# Tuning a nanobody against a bacterial HPt domain

The target is an HPt (histidine phosphotransfer) domain-containing protein from unclassified Gammaproteobacteria. The site is a mostly helical face, where a patch of phenylalanine and leucine side chains is bordered by charged and polar residues.

Target sequence: MINLNYLKTIFGDDQKEINEFLNLFVNSAQKSVQEIEQATQNKNVRLLKFQLHKLKGSAGNSGFVKLADVCQQAEDHIEQQDWTLIARDCLEIKNYILRLENEVAKKSIACS

Starting nanobody: EVQLVESGGGLVQAGGSLRLSCVASGIDIELNLMAWYRQPPGNERDWVATIFRTKTAYADSVKGRFTVSRDNAKNTLYLQMNSLEPEDTATYYCWDFLDEIWGQGTLVTVSS

Modelled complex:
Amino acid sequence: MINLNYLKTIFGDDQKEINEFLNLFVNSAQKSVQEIEQATQNKNVRLLKFQLHKLKGSAGNSGFVKLADVCQQAEDHIEQQDWTLIARDCLEIKNYILRLENEVAKKSIACS
Amino acid sequence: EVQLVESGGGLVQAGGSLRLSCVASGIDIELNLMAWYRQPPGNERDWVATIFRTKTAYADSVKGRFTVSRDNAKNTLYLQMNSLEPEDTATYYCWDFLDEIWGQGTLVTVSS
Repeated sequence: MINLNYLKTIFGDDQKEINEFLNLFVNSAQKSVQEIEQATQNKNVRLLKFQLHKLKGSAGNSGFVKLADVCQQAEDHIEQQDWTLIARDCLEIKNYILRLENEVAKKSIACS
Repeated sequence: EVQLVESGGGLVQAGGSLRLSCVASGIDIELNLMAWYRQPPGNERDWVATIFRTKTAYADSVKGRFTVSRDNAKNTLYLQMNSLEPEDTATYYCWDFLDEIWGQGTLVTVSS
């Protein structure tokens, strides 16, 4: 799930700082999920595109390639105005962030 | 709205010093990973330095000469540049790693 090679370039083997960074990312991503959910309910395209683009960028720069890909997929479905697919994408994003939060809290991802 | 504004660039003689500033708004610089990049004339943008919590990292070409720091009360990121060389001539950019936000840049010209 997490690409640790990218984090090692910045932090080396400093596991404490890697964990602090992962907590920062997860906290930011959860705020983005809340905004994405609200924007989807309100069909607020402008806000939805903004939040998806932001999350795609931060996920990509943090090495969460799969999450960035789902954000891109959601942006593509916005262009098609397919709200059923947008809702599925947003749920996939939310579930990814929930799993990541659990892995960070357990410290299990840092040992492998 | 996130905004980064760099300042402090200018013309300096080789061996001289400059301190660049990056004032941030819309984010809390203390809680984020921040970086400096530079783009020499006619070249690609190069990583210079990163700061996150207590961790700093530097490109080999600037180690020992440049120091990244921050003032959390002013929400400002700094780059202290010493022993400047003509090859340090570039536009210097402040960057928010998680949001992929760039400032507009500040030009540093080092004359021989």

Every complex here is a computed model, and every outcome is a prediction, not a measurement. Numbering runs sequentially along each chain, without an antibody scheme. Each round makes swaps in the incumbent, the best nanobody so far.

## Round 1: F52N/L98T

The binder's F52, in CDR2, lies against target F11, E20, F21 and L24, while its L98, in CDR3, also meets target L24. With F52N/L98T, predicted affinity falls. The variant has no reliable pose, so its contacts are unknown. Both swaps replace hydrophobic side chains with smaller polar ones, which probably cover the patch less well.

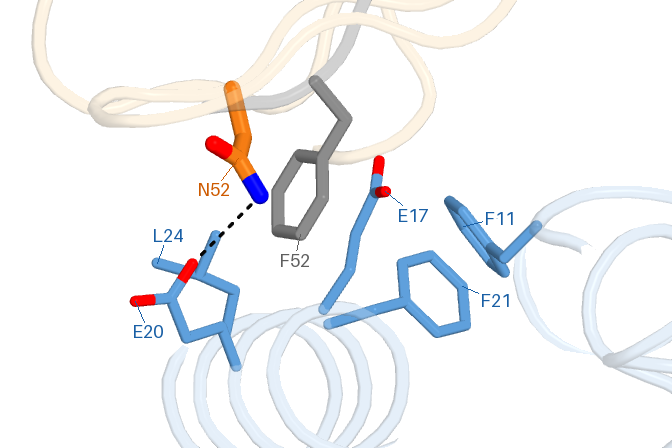
F52N beside target F11, E17, E20, F21 and L24, with the old side chain gray, the new one orange and target residues blue. These views use one predicted model apiece and draw its polar contacts as dashes; the text goes by what most predictions agree on, which may be fewer bonds.

## Round 2: L33V/L98K

L33V/L98K shortens a CDR1 leucine that touches target F21 and puts a charge on the CDR3 position next to target L24. The result is a poorer predicted binder that cannot be placed with confidence. Valine may not reach far enough, or lysine may dislike its greasy neighbour; the pair cannot tell us which.

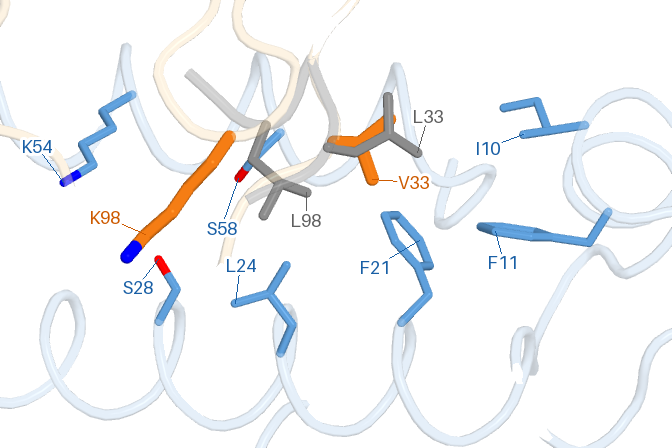
L33V/L98K laid onto the incumbent's pose, near target F11, F21, L24 and K54.

## Round 3: F52Y/D99W

F52Y/D99W adds a hydroxyl to the ring on the hydrophobic patch and replaces the CDR3 aspartate that forms a salt bridge with target K54. The modelled interaction gets weaker, and the pose is uncertain. Tryptophan cannot keep that ion pair, and the hydroxyl may be costly to bury.

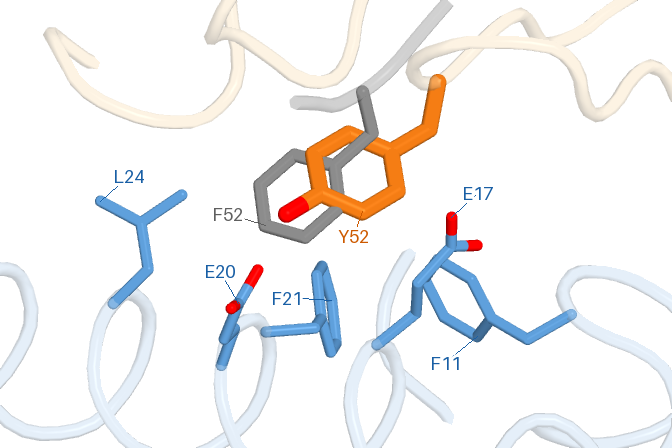
F52Y among target F11, E17, E20, F21 and L24.

## Round 4: L31W/N32A

The binder's L31 and N32, both in CDR1, only graze target L24. L31W/N32A enlarges the first and trims the second, and is inferior by the score. No dependable pose emerges, and such faint original contacts do not explain the loss. A change in loop shape is one possibility.

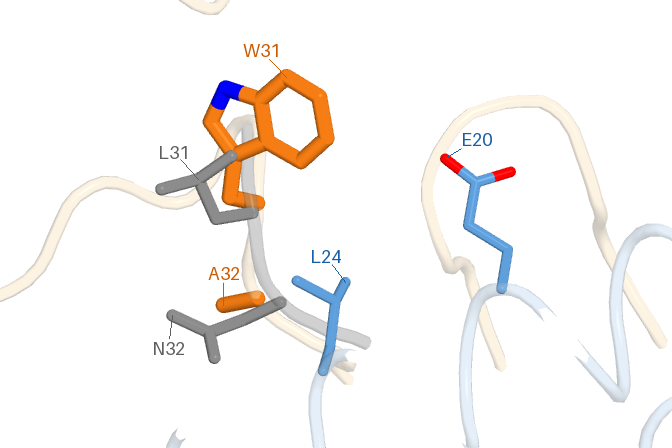
L31W/N32A with target E20 and L24.

## Round 5: L31Y/L33M

L31Y/L33M replaces two CDR1 leucines, the first at the fringe of target L24 and the second resting on target F21. Predicted affinity falls, with no trustworthy geometry to inspect. Extra bulk at 31 may be unwelcome, or flexible methionine may fit position 33 less neatly than leucine.

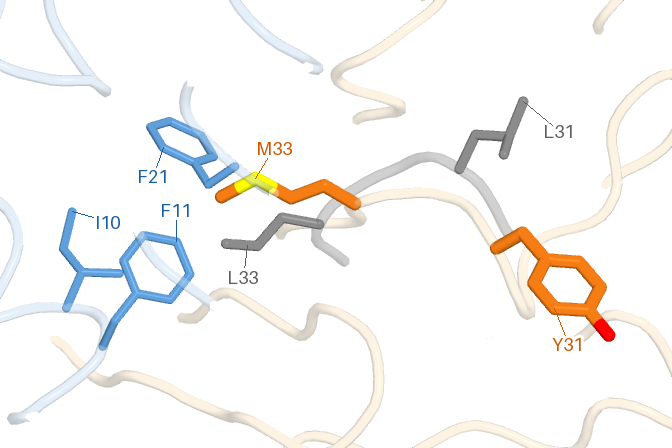
L31Y/L33M with target I10, F11 and F21.

## Round 6: F97T/L98R

In CDR3, F97 contacts target F21 and N61, and L98 contacts target L24. Swapping both, F97T/L98R, gives a poorer predicted binder whose placement is unresolved. A small polar residue followed by a charged one probably deprives the loop of much of its hydrophobic surface.

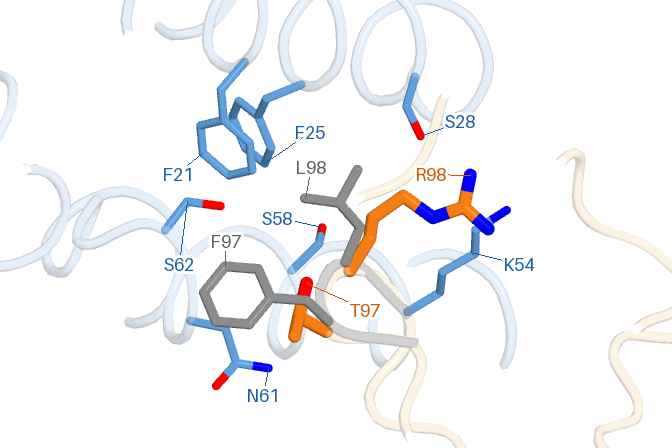
F97T/L98R superposed on the incumbent's pose, near target F21, F25, K54 and N61.

## Round 7: K55F

The binder's K55, in CDR2, leans on target F11, and K55F offers that ring an aromatic partner. The modelled interaction gets weaker. The swap is chemically plausible, and without a reliable pose there are no contacts to explain the result.

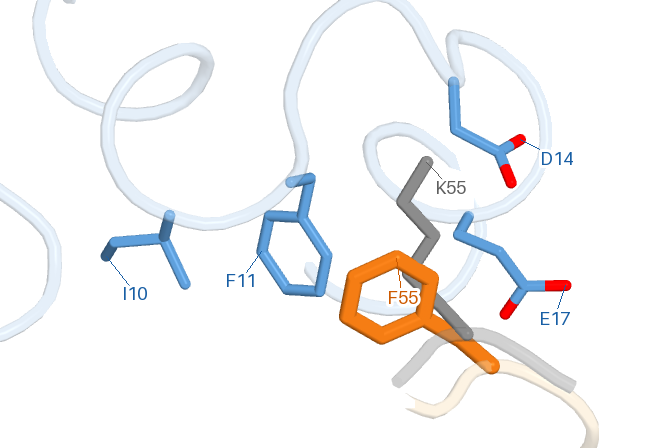
K55F beside target I10, F11, D14 and E17.

## Round 8: F97I/E100Q

F97I/E100Q changes two CDR3 residues: the ring against target F21 and N61, and the glutamate that touches target G57 and hydrogen-bonds to target N61. Predicted affinity rises, and this variant becomes the incumbent.

I97 keeps the ring's partners. Q100 keeps the hydrogen bond and now lies along target K54, G57 and S58. A neutral amide is generally cheaper to bury than a carboxylate, which may suit this close approach, but this round alone cannot divide the credit.

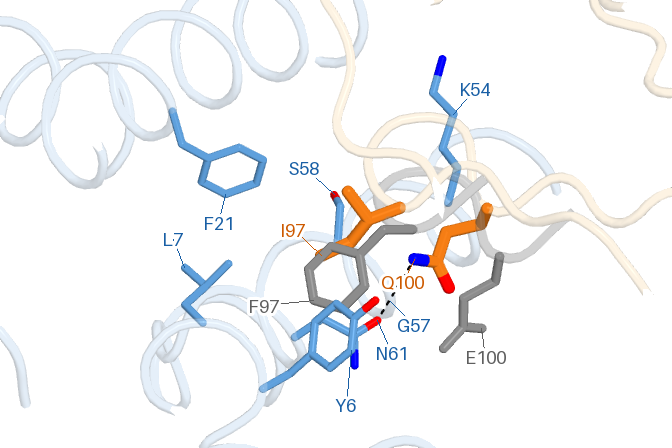
F97I/E100Q with target F21, K54, G57, S58 and N61.

## Round 9: K55F

K55F is now made in the new incumbent, where K55 touches target F11, D14 and E17 and forms a salt bridge with D14. The variant is inferior by the score. F55 meets target I10 and F11, and binder T54 gains a hydrogen bond to target E17, but these apparently do not repay the lost ion pair.

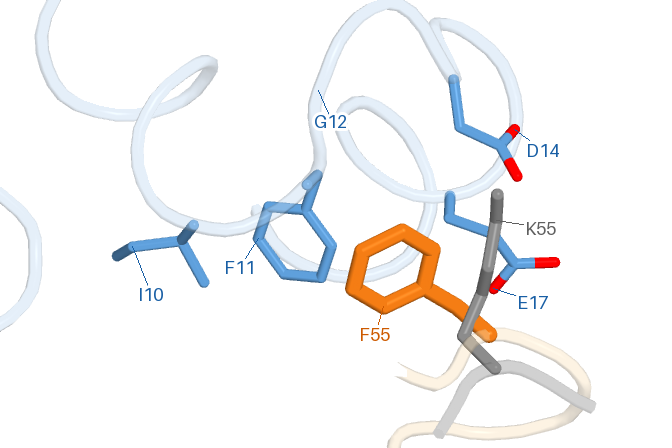
K55F near target I10, F11, G12, D14 and E17.

## Round 10: K55F/I97F

K55F/I97F again removes the lysine paired with target D14, and also restores the ring where I97 meets target F21 and N61. Predicted affinity rises sharply, and both swaps are carried forward.

F55 rests on target F11 and E17, while F97 now reaches target L24, F25 and S58 as well as F21 and N61. Binder R53 gains a salt bridge with target E20, though it also nears the like charge of target K16. Binder L98 loses target F25, and binder D99 and Q100 lose their packing against target K54.

A more fully seated F97 is a plausible reason, although I97F is never made alone. This design also differs from the round 7 variant only by E100Q, so the glutamine evidently helps when both phenylalanines are present.

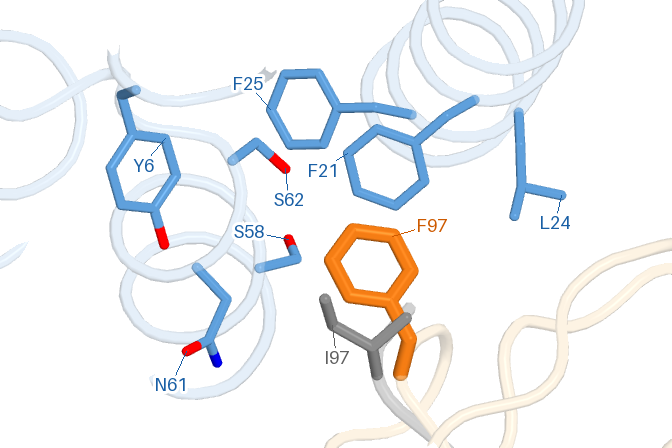
I97F among target F21, L24, F25, S58 and N61.

## Round 11: L31S/L98R

Both leucines in L31S/L98R face target L24, with L31 brushing it and L98 in firmer contact. The modelled interaction gets much weaker, and no convincing pose remains. Suspicion falls on the charge at 98, since every polar or charged replacement there has lost, though always alongside another swap.

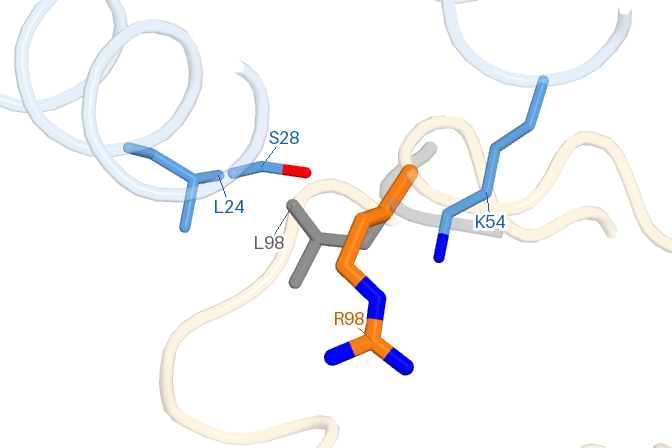
L98R laid onto the incumbent's pose, beside target L24, S28 and K54.

## Round 12: F52E

F52E puts a carboxylate in place of the ring that spans target F11, E20, F21 and L24. This is a far poorer predicted binder, with no settled pose. The likely cost is twofold: hydrophobic packing disappears, and a negative charge arrives near target E17 and E20.

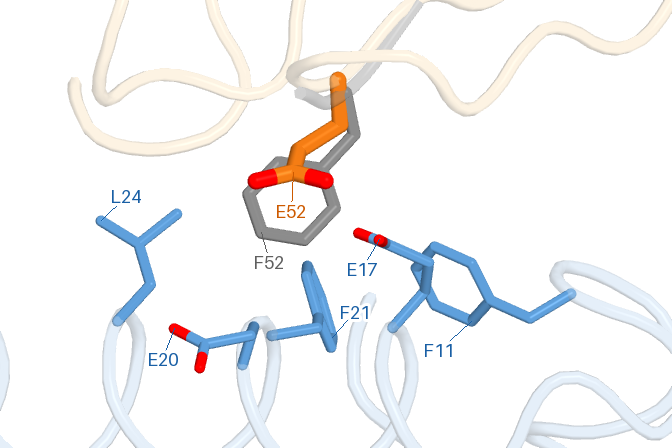
F52E superposed on the incumbent's pose, with target F11, E17, E20, F21 and L24.

## Round 13: T50L

The binder's T50, in CDR2, has no consistent contact with the target. With T50L, predicted affinity rises, and the leucine is kept. L50 only just reaches target I10, which hardly explains the gain. It may extend the hydrophobic surface or support neighbouring binder side chains.

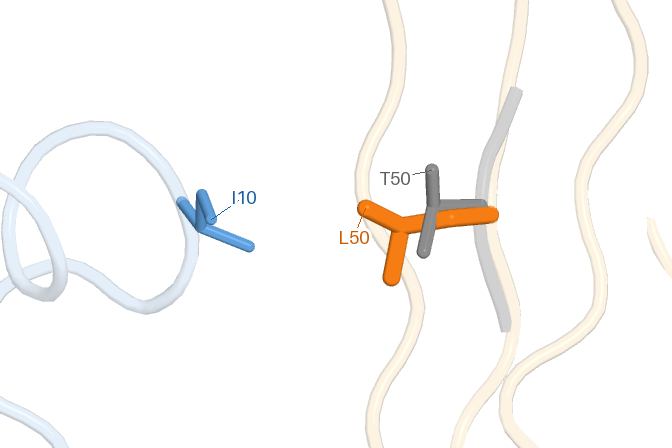
T50L with target I10.

## Round 14: F55Y/F97D

F55Y/F97D adds a hydroxyl to the ring on target F11 and E17, and puts aspartate where F97 nestles among target F21, L24, F25, S58 and N61. The variant is far inferior by the score and cannot be reliably positioned. A short, charged side chain in that largely hydrophobic pocket is the likelier cause, though the tyrosine may contribute.

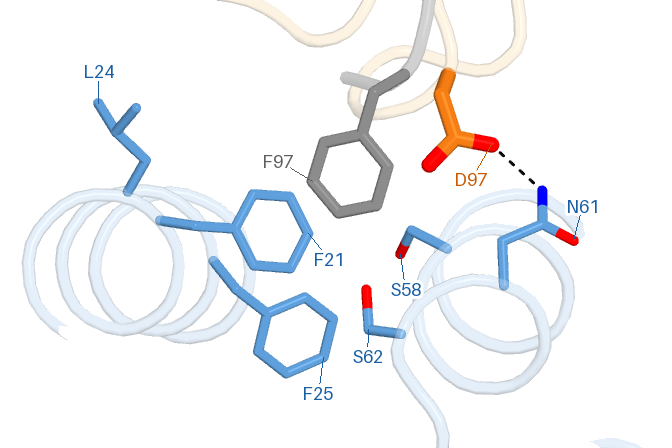
F97D among target F21, L24, F25, S58, N61 and S62.

## Round 15: L31G/D99E

L31G/D99E removes the CDR1 side chain that skims target L24 and lengthens the CDR3 acid paired with target K54. The modelled interaction gets stronger, and both swaps join the incumbent.

The contacts do not show why: G31 still skims target L24, and E99 keeps the salt bridge. Glutamate may reach the lysine more comfortably, or glycine may let CDR1 relax.

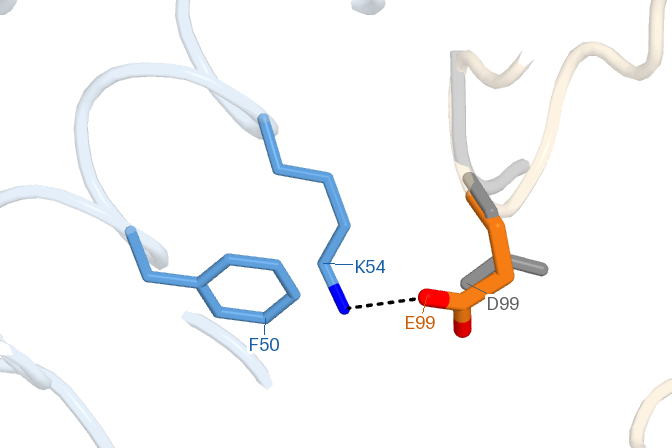
D99E beside target F50 and K54.

## Round 16: F52N

F52N, this time alone, sets a small amide where the ring covers target F11, E20, F21 and L24. Predicted affinity falls steeply, and the pose becomes unreliable. Since neutral asparagine and charged glutamate both cause large losses, the missing ring is probably the shared problem.

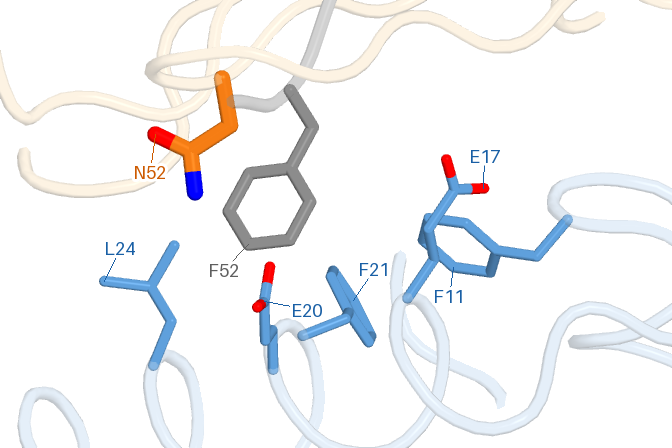
F52N with target F11, E17, E20, F21 and L24.

## Round 17: F97Y

F97Y adds a single hydroxyl to the ring lodged among target F21, L24, F25, S58 and N61. The variant is a poorer predicted binder, so the incumbent stands. Y97 gains a hydrogen bond to target S62 but loses contact with target F25. The new bond probably does not pay for desolvating the hydroxyl and disturbing the packing.

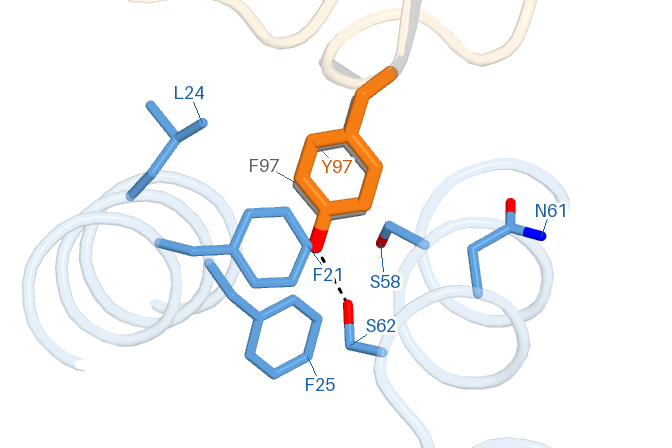
F97Y among target F21, L24, F25, S58, N61 and S62.

## The final design and what this target wants

The best design is that of round 15, which carries L31G/T50L/K55F/D99E/E100Q. It is a far better predicted binder than the start, and its interface is modelled with confidence.

Final nanobody: EVQLVESGGGLVQAGGSLRLSCVASGIDIEGNLMAWYRQPPGNERDWVALIFRTFTAYADSVKGRFTVSRDNAKNTLYLQMNSLEPEDTATYYCWDFLEQIWGQGTLVTVSS

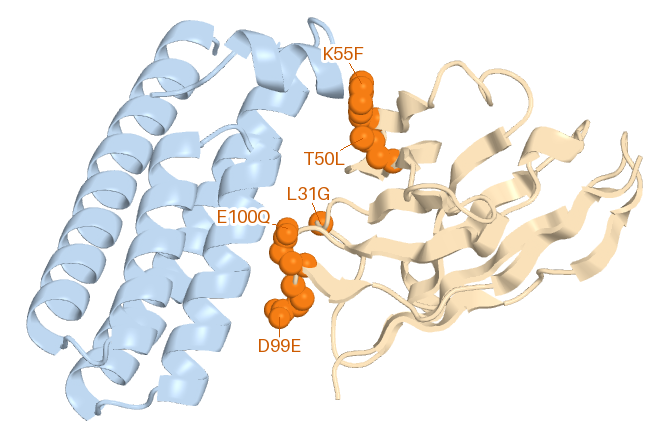
The final complex, with the target pale blue, the binder pale orange and side chains that differ from the start as orange spheres.

The predictions favor phenylalanines at binder positions 52 and 97, which together cover target F11, F21, L24 and F25. Binder L33 and L98 flank them and look worth keeping, although both are changed only in pairs. Leucine is preferred to threonine at 50. Phenylalanine at 55 depends on context, appearing in winning designs only alongside both F97 and Q100.

Around this core, the models favor matched polar partners. Binder Q100 hydrogen-bonds to target N61, against which binder W95 also rests, and an acid at 99 pairs with target K54. Binder R53 bridges to target E17 and E20, though neither it nor W95 is ever varied. Glycine suffices at 31, where the variants carrying aromatics both lose.

The predictions argue against small polar or charged residues at 52 and, less directly, against polar or charged ones at 97 and 98. At 97 even an added hydroxyl is disfavored, despite the hydrogen bond it makes.